# Editing a nanobody against an Actinomycetota oxidoreductase

A loop aspartate, flanked by alanine-rich helical surface and a valine-glycine stretch, marks the binding site on this oxidoreductase from Actinomycetota. The binder is a 119-residue nanobody. All structures and outcomes here are computed, so each statement about binding is a prediction from a modelled interface and not a measurement.

Target sequence: MRKPADSSVDLHPILAERWSSRAYDPAATIGAEDLTAILEAGRWAPSASNGQPWRFMLAHRGDKAFTTMVSTMVGFNQIWAPNSIVLIAVLARMTNDDGSPRATALYDVGLAAAMMTVEGHHRGYNFHQMSGFDHAAFSAAFGLTSDLAPVAILAVGKQVGAEAIENEAVRERELAGRERLPLTELVIQTH

Starting nanobody: QVQLVESGGGLVQAGGSLRLSCAASGSIFNVQAKGWYRQAPGKQRELVATIMNRGNIFYADSVKGRFTISRDNAKNTVYLQMNSLKPEDTAVYYCRHLVLRDDWLVYYWGQGTQVTVSS

Co-folded model of the target and the binder:
């Protein structure tokens, strides 16, 4: 199902077409070249002072880590996310080597996640970025120190029709339209 | 509006035990996880234990094997059994419910209960 952006001007095709689906093919796979390209897109994201605060954990469907990541999810994410090919946890290094805070760590990690999402869609994969998990439970489950904060879990899948979704509430969310605030609300102080 | 209230804190000798309880004063919907955090003076608040609505349980390494989290969903209550207490366990213990509201994660915190472990 397509949900192209309702834009006042033409966008790059991937930016216009991408959206976060919950309907994934449970039998789909990803090749090593495609996964490497997605990770490279994240690696080449810009960062403040080239600080590169992003770290990635990959869990393929069938891995113990995959089941563990799903077990920390909340709401409907536990229902649909198990159909992902791979889950990519995006983590942020929160401190510099001298212990001082990285003020831009979360912003820079968001840039990496966005670049990976664009590359993934270019290669025919759907990306769904989730914050809907217990971050403290995630850190405990994987033995993460406070310097390494989980930010998001990216579900990577091959999109299928909404009819594949058995749960009614999840299917309703898949069928829902997309909305954005008008530019007049988003652009501050144009006068 | 809704408040979480902890009880069962106090003073105990090293090696002793305490059982903490946390109850909600009103209705909370879409609770995804219930848990316990603690904060020692001059330190950041840290996770102690959490139990997900589907039953998965996670412990901080520092308490694993000594503390046990449990819940009573009918009473909307969460418990922490603390055994083999150490002076390093001295902190204010906070109950937390993780709630999903309109796709946003919302944290509900209790007022805290003091646990003091004497050496």
């Amino acid at each position: 199902m397509r949900k192209p952006a309702d834009s006042s001007v033409d966008l790059h095709p991937i930016l216009a077409e991408r959206w976060s689906s919950r309907a994934y093919d449970p039998a789909a796979t990803i090749g090593a070249e495609d996964l490497t390209a997605i990770l490279e897109a994240g690696r080449w994201a810009p960062s403040a002072s080239n600080g590169q605060p992003w770290r990635f954990m990959l869990a393929h469907r069938g891995d113990k880590a995959f089941t563990t990541m799903v077990s920390t999810m909340v709401g409907f994410n536990q229902i649909w996310a198990p159909n992902s090919i791979v889950l990519i946890a995006v983590l942020a290094r929160m401190t510099n080597d001298d212990g001082s805070p990285r003020a831009t760590a979360l912003y820079d990690v968001g840039l990496a996640a966005a670049m990976m999402t664009v590359e993934g869609h270019h290669r025919g994969y759907n990306f769904h970025q989730m914050s809907g998990f217990d971050h403290a439970a995630f850190s405990a489950a994987f033995g993460l120190t406070s310097d390494l904060a989980p930010v998001a879990i990216l579900a990577v899948g091959k999109q299928v029709g909404a009819e594949a979704i058995e749960n009614e509430a999840v299917r309703e969310r898949e069928l829902a339209g997309r909305e954005r605030l008008p530019l007049t609300e988003l652009v501050i102080q144009t006068h | 509006q809704v408040q979480l209230v902890e009880s069962g804190g106090g003073l105990v000798q090293a090696g002793g035990s305490l059982r903490l309880s946390c109850a909600a004063s009103g209705s909370i919907f879409n609770v995804q996880a219930k848990g316990w955090y603690r904060q020692a003076p001059g330190k950041q608040r840290e996770l102690v234990a959490t139990i997900m609505n589907r039953g998965n349980i996670f412990y901080a390494d520092s308490v694993k094997g000594r503390f046990t989290i449990s819940r009573d969903n009918a009473k909307n209550t969460v418990y922490l059994q603390m055994n083999s207490l150490k002076p390093e366990d001295t902190a204010v213990y906070y109950c937390r419910h993780l709630v999903l509201r309109d796709d946003w994660l919302v944290y509900y915190w209790g007022q805290g209960t003091q646990v003091t472990v004497s050496s």

Numbering is sequential along each chain and follows no antibody scheme. In the starting model, target Asp134 meets the binder's Thr50 and Met52 from CDR2 and its Arg96 and Leu98 from CDR3. Other CDR2 residues reach target Ser71, Thr72 and Gln78, while CDR2 and the framework cover target Ala136, Ala137 and Ala141.

Every edit is made in the binder. Each variant is compared with the working design, the best sequence up to that point.

## Leucine 98 to asparagine

Leu98, in CDR3, packs against target Asp134. With asparagine here, the predicted interaction with the target suffers severely, and the edit is dropped. The variant has no reliable bound arrangement. Asparagine is shorter and polar, so it probably cannot replace leucine's nonpolar bulk.

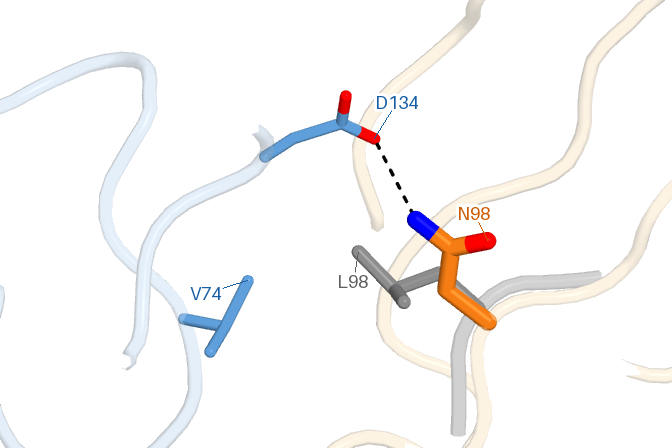
Leucine 98 to asparagine, with the old side chain in gray, the new one in orange, and target residues Val74 and Asp134 in blue. In every panel, a dashed line is a polar contact in that particular model; only those that persist from model to model count as bonds in the text.

## Arginine 54 to proline

Arg54, in CDR2, lies against target Gln78 and hydrogen-bonds to it. Proline probably impairs binding greatly and is not kept. The model cannot place this variant with confidence. Proline lacks the reach of arginine and restricts the backbone, and either change could unsettle the loop.

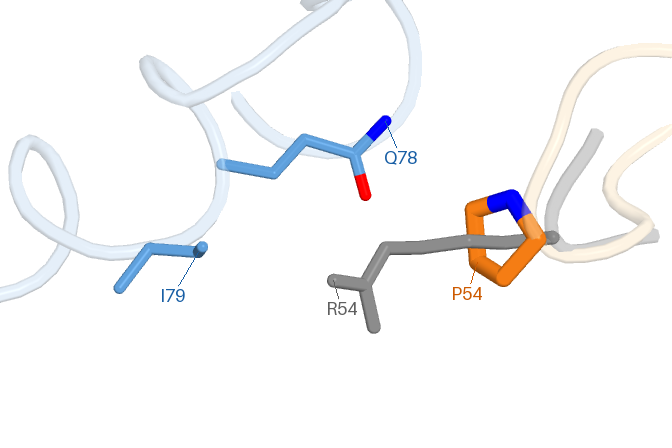
Arginine 54 to proline, laid onto the earlier design's pose, near target Gln78 and Ile79.

## Asparagine 53 to leucine

Asn53, also in CDR2, has no persistent contact with the target. Predicted binding goes up with leucine, and this variant becomes the working design. Leu53 makes no lasting contact either, so the contacts do not explain the gain. An indirect effect on the loop's shape is possible.

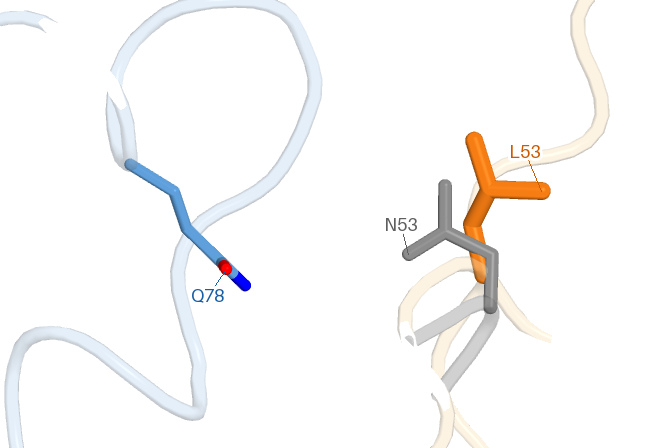
Asparagine 53 to leucine, shown with target Gln78.

## Threonine 50 to phenylalanine

Thr50, in CDR2, hydrogen-bonds to target Asp134 and rests on target Ala137. Incorporating phenylalanine is expected to reduce affinity sharply, so threonine stays. No dependable complex emerges. The aromatic ring is probably too large for the space beside the target helix.

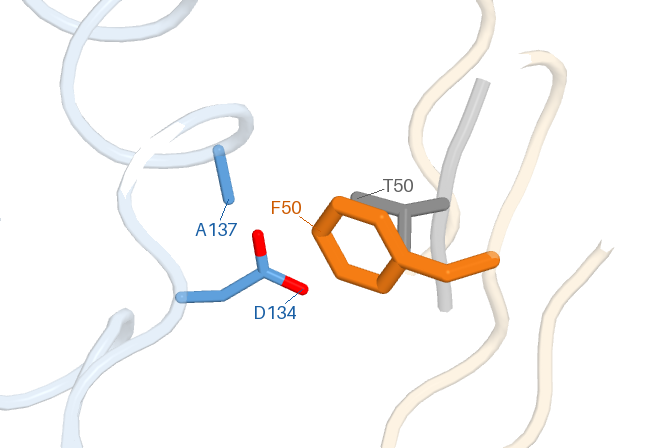
Threonine 50 to phenylalanine, shown with target Asp134 and Ala137.

## Threonine 50 to arginine

Arginine replaces the same small side chain beside target Asp134 and Ala137. The modelled interaction suffers heavily, and the edit is discarded. The binder's placement is again uncertain. Although arginine could in principle pair with the aspartate, its length probably crowds this position, as the ring of phenylalanine seems to.

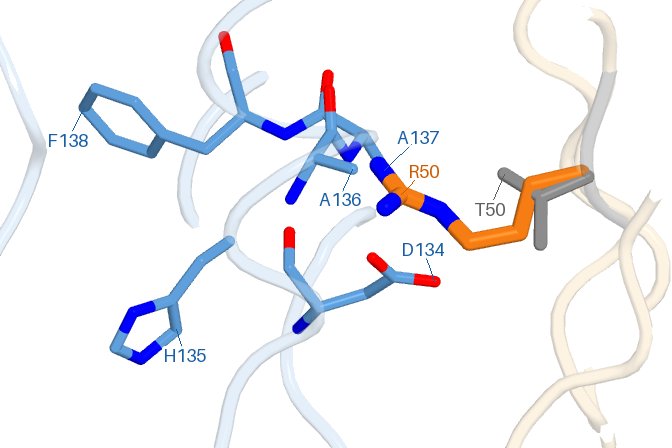
Threonine 50 to arginine, laid onto the earlier design's pose, beside target residues Asp134 through Phe138.

## Arginine 96 to serine

Arg96, in CDR3, forms a salt bridge with target Asp134. Serine probably impairs binding and is not carried forward. Ser96 has no stable target contact, and the hydrogen bond from binder Thr50 to the aspartate also disappears. Short and uncharged, serine likely leaves the carboxylate poorly compensated within the interface.

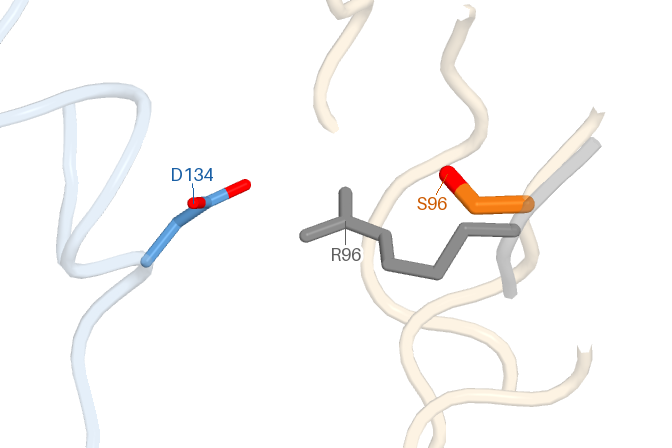
Arginine 96 to serine, shown with target Asp134.

## Leucine 98 to methionine

Methionine, flexible and unbranched, takes the place of the leucine that lies against target Asp134. Computed binding goes down, and leucine is retained. Met98 still packs on the aspartate and also reaches target Val74, but binder Thr50 loses its hydrogen bond to Asp134. The added contact may come at the cost of a poorer fit around the aspartate.

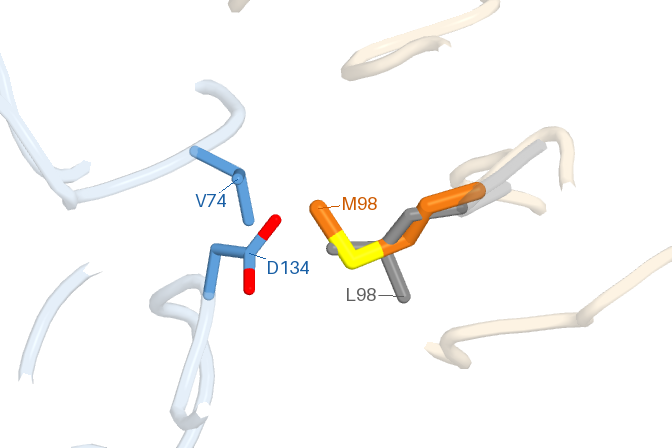
Leucine 98 to methionine, shown with target Val74 and Asp134.

## Threonine 50 to isoleucine

This edit exchanges the hydroxyl that bonds to target Asp134 for an ethyl group, in the side chain that also touches target Ala137. Incorporating isoleucine is predicted to boost affinity, and the edit joins Leu53 in the working design.

Ile50 packs on both Ala136 and Ala137 of the target. The hydrogen bond is gone, as is the contact between binder framework residue Tyr37 and Ala136. Isoleucine keeps threonine's branching near the backbone and is only modestly larger, so it probably covers the alanine methyl groups without the crowding suspected for phenylalanine and arginine.

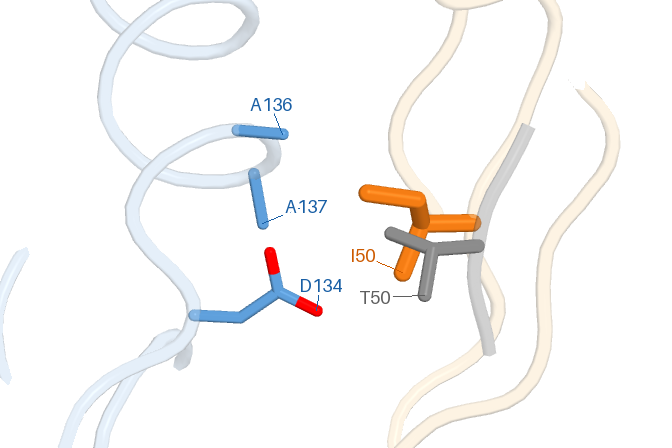
Threonine 50 to isoleucine, shown with target Asp134, Ala136 and Ala137.

## Leucine 105 to aspartate

Leu105, in CDR3, only grazes target Val74, Ser131, Gly132 and Phe133. With aspartate, the predicted interaction suffers badly, and the working design stands. The variant finds no well-defined position on the target. A carboxylate may be costly to shield from water beside these uncharged residues, or the leucine may help hold CDR3 in shape.

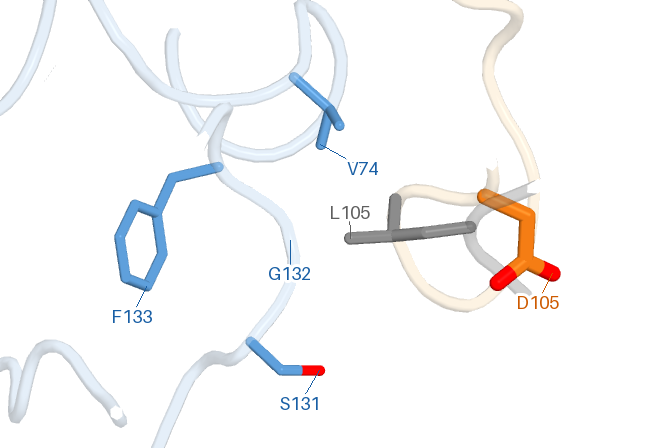
Leucine 105 to aspartate, shown with target Val74, Ser131, Gly132 and Phe133.

## Leucine 98 to arginine

This edit puts a positive charge where leucine packs against target Asp134. Arginine probably impairs binding severely and is set aside. The model yields no trustworthy complex. The aspartate already pairs with binder Arg96, and another long, charged side chain likely fits poorly in the space leucine fills.

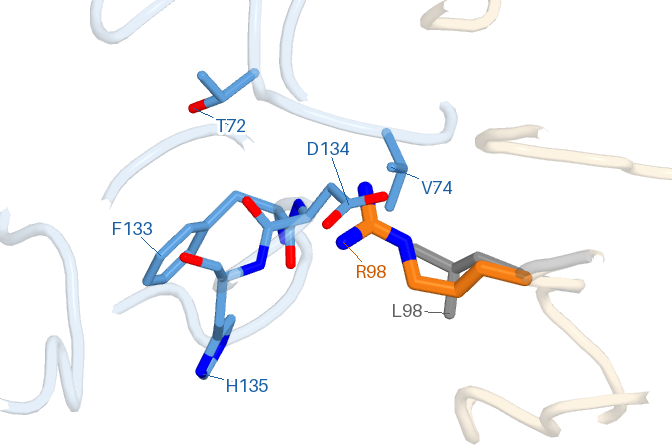
Leucine 98 to arginine, laid onto the earlier design's pose, near target Thr72, Val74, Phe133, Asp134 and His135.

## Leucine 98 to lysine

Lysine offers a slimmer cation in place of the same leucine contact with target Asp134. Predicted binding goes far down, so this edit is also dropped, and the bound arrangement is unresolved. Together with the arginine variant, it suggests that a nearby acid is not enough to make a position suit a positive charge.

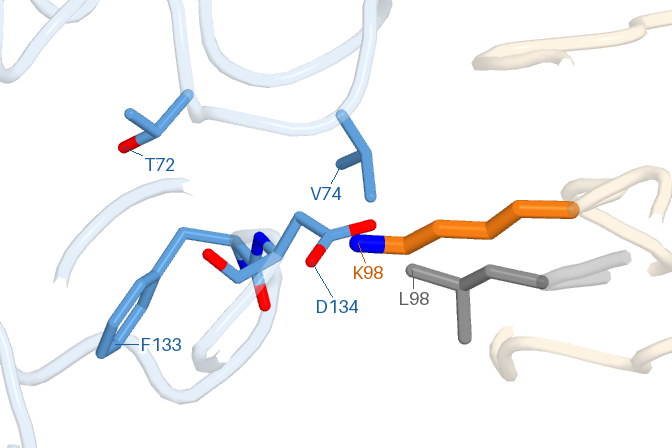
Leucine 98 to lysine, shown with target Thr72, Val74, Phe133 and Asp134.

## Arginine 54 to lysine

In the current working design, Arg54 packs on target Gln78 without its earlier hydrogen bond. Incorporating lysine is not expected to alter affinity appreciably, and arginine remains. Lys54 packs on the same glutamine. A long, flexible, positively charged side chain seems sufficient here, and proline offers none of those properties.

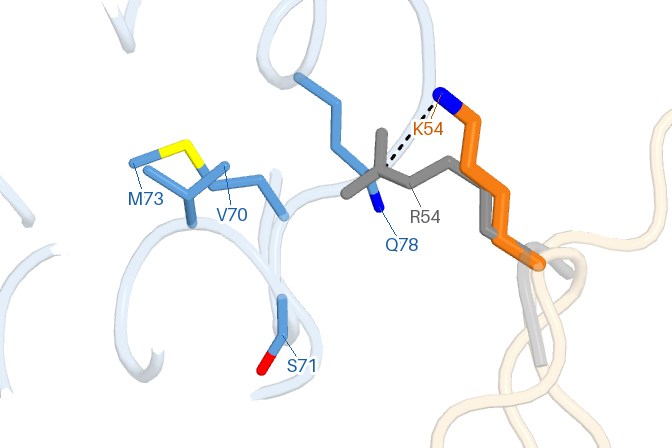
Arginine 54 to lysine, shown with target Val70, Ser71, Met73 and Gln78.

## Leucine 98 to phenylalanine

An aromatic ring replaces the leucine that rests on target Asp134. The modelled interaction suffers greatly, and the edit is not adopted. This variant cannot be positioned reliably. Phenylalanine is hydrophobic like leucine but larger and flat, which suggests that shape matters here as well as polarity.

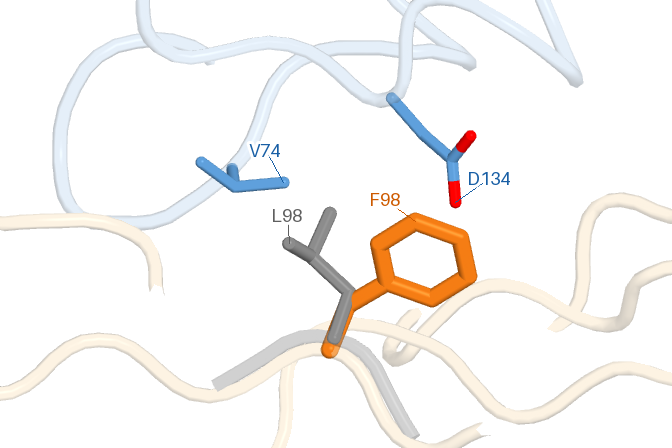
Leucine 98 to phenylalanine, laid onto the earlier design's pose, near target Val74 and Asp134.

## Arginine 96 to asparagine

A neutral amide replaces the arginine that forms the salt bridge to target Asp134. Asparagine probably impairs binding by a wide margin, and arginine is kept. Asn96 makes no sustained contact with the target. Like serine, it has no charge and appears too short to reach the carboxylate.

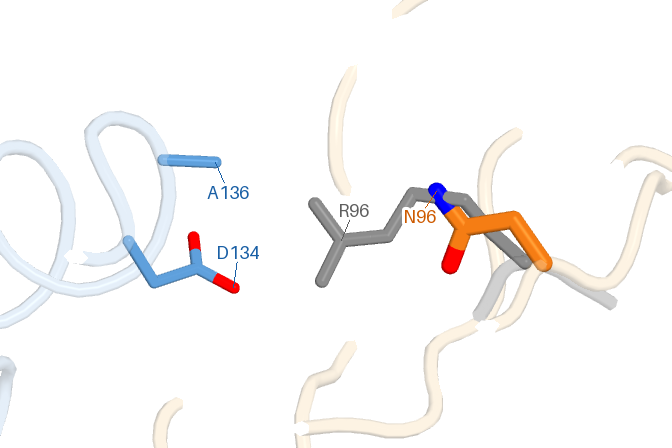
Arginine 96 to asparagine, shown with target Asp134 and Ala136.

## Arginine 96 to lysine

Lysine changes the shape of the side chain paired with target Asp134 while conserving its charge. Computed binding goes down steeply, and the working design is unchanged. Lys96 still forms the salt bridge, so the contacts alone do not account for the loss. Arginine's flat guanidinium group can donate hydrogen bonds to both carboxylate oxygens at once, a geometry that lysine may be unable to match.

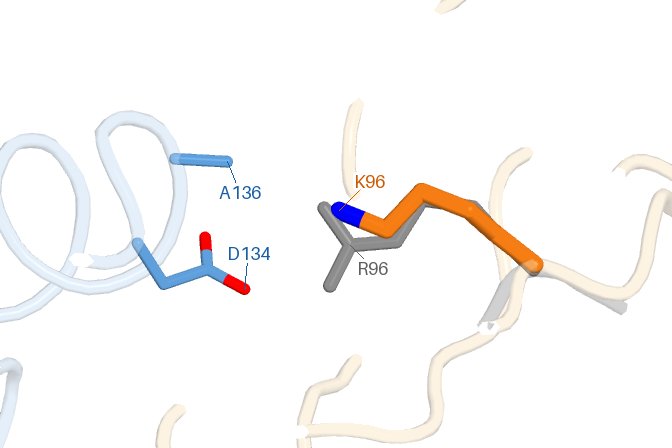
Arginine 96 to lysine, shown with target Asp134 and Ala136.

## Leucine 98 to valine

Valine shortens the aliphatic side chain that packs on target Asp134. Incorporating it is predicted to reduce affinity, so leucine stays. Val98 only brushes the aspartate and probably leaves the space underfilled. The predicted losses with valine and methionine are milder than those with polar, charged or aromatic replacements, consistent with a preference for leucine-like chemistry and size.

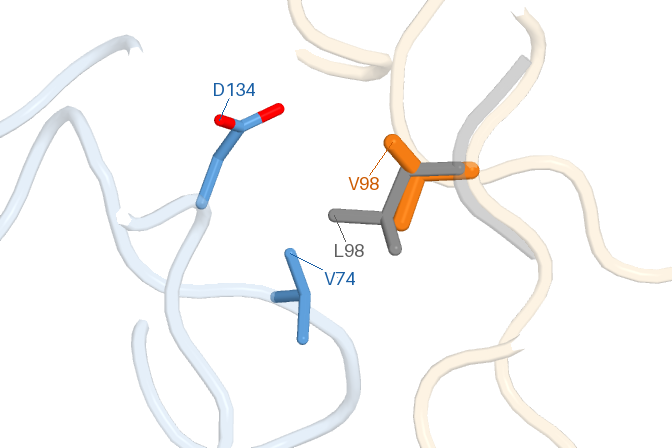
Leucine 98 to valine, shown with target Val74 and Asp134.

## Leucine 100 to isoleucine

Leu100, in CDR3, makes only glancing contact with target Gly75. The predicted interaction is essentially unaffected by isoleucine, and the edit is not carried forward. Ile100 lightly touches target Val74 and Gly75. Such a peripheral position probably distinguishes little between two nonpolar isomers.

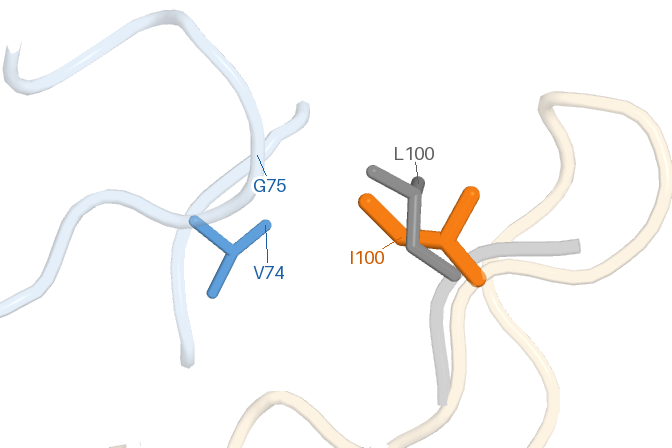
Leucine 100 to isoleucine, shown with target Val74 and Gly75.

## The final design

The best design overall carries threonine 50 to isoleucine and asparagine 53 to leucine, both in CDR2. Its predicted binding is far better than that of the starting nanobody, and its interface is modelled with confidence.

Final nanobody: QVQLVESGGGLVQAGGSLRLSCAASGSIFNVQAKGWYRQAPGKQRELVAIIMLRGNIFYADSVKGRFTISRDNAKNTVYLQMNSLKPEDTAVYYCRHLVLRDDWLVYYWGQGTQVTVSS

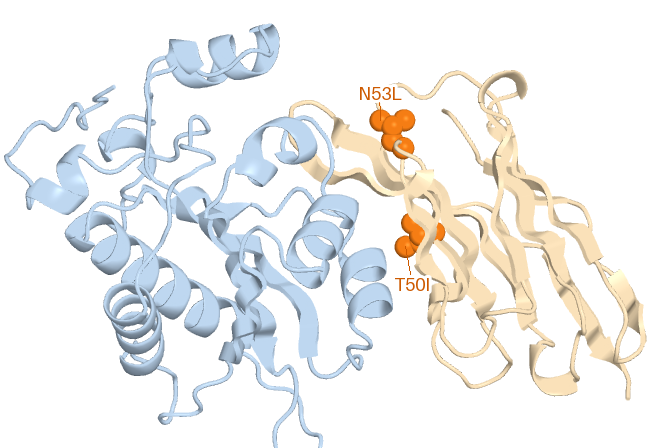
The final complex, with the target in pale blue, the binder in pale orange, and the side chains that differ from the start as orange spheres.

## What the predictions favor

The interface centres on target Asp134. The predictions favor arginine at binder position 96 as its salt-bridge partner and leucine at 98 packed against it. Lysine and short polar residues substitute poorly at 96. Every replacement tried at 98 lowers predicted binding, most severely the polar, charged and aromatic ones.

Over target Ala136 and Ala137, the predictions favor a compact, branched, nonpolar side chain at binder position 50, even at the expense of a hydrogen bond. Phenylalanine and arginine are disfavored there. In the same loop, leucine is preferred to asparagine at 53, for reasons the contacts do not reveal, and 54 accepts arginine or lysine against target Gln78 but not proline. In CDR3, position 100 tolerates leucine or isoleucine, whereas 105 favors leucine strongly over aspartate despite its light contact.

The remaining contacts persist from the start but are untested by edits. Binder Gln32 packs on target Val74 and hydrogen-bonds to the backbone of Gly75. Binder Leu47 rests on target Ala136, Met52 on target Thr72 and Asp134, and Asn56 on target Ser71. Binder Phe58 spans target Ser71, Thr72, Ala137 and Ala141, and binder Asp103 forms a salt bridge with target Arg173.

Overall, the predictions favor keeping the arginine-aspartate pair, surrounding it with closely fitting aliphatic side chains, and avoiding extra charge or large rings beside it.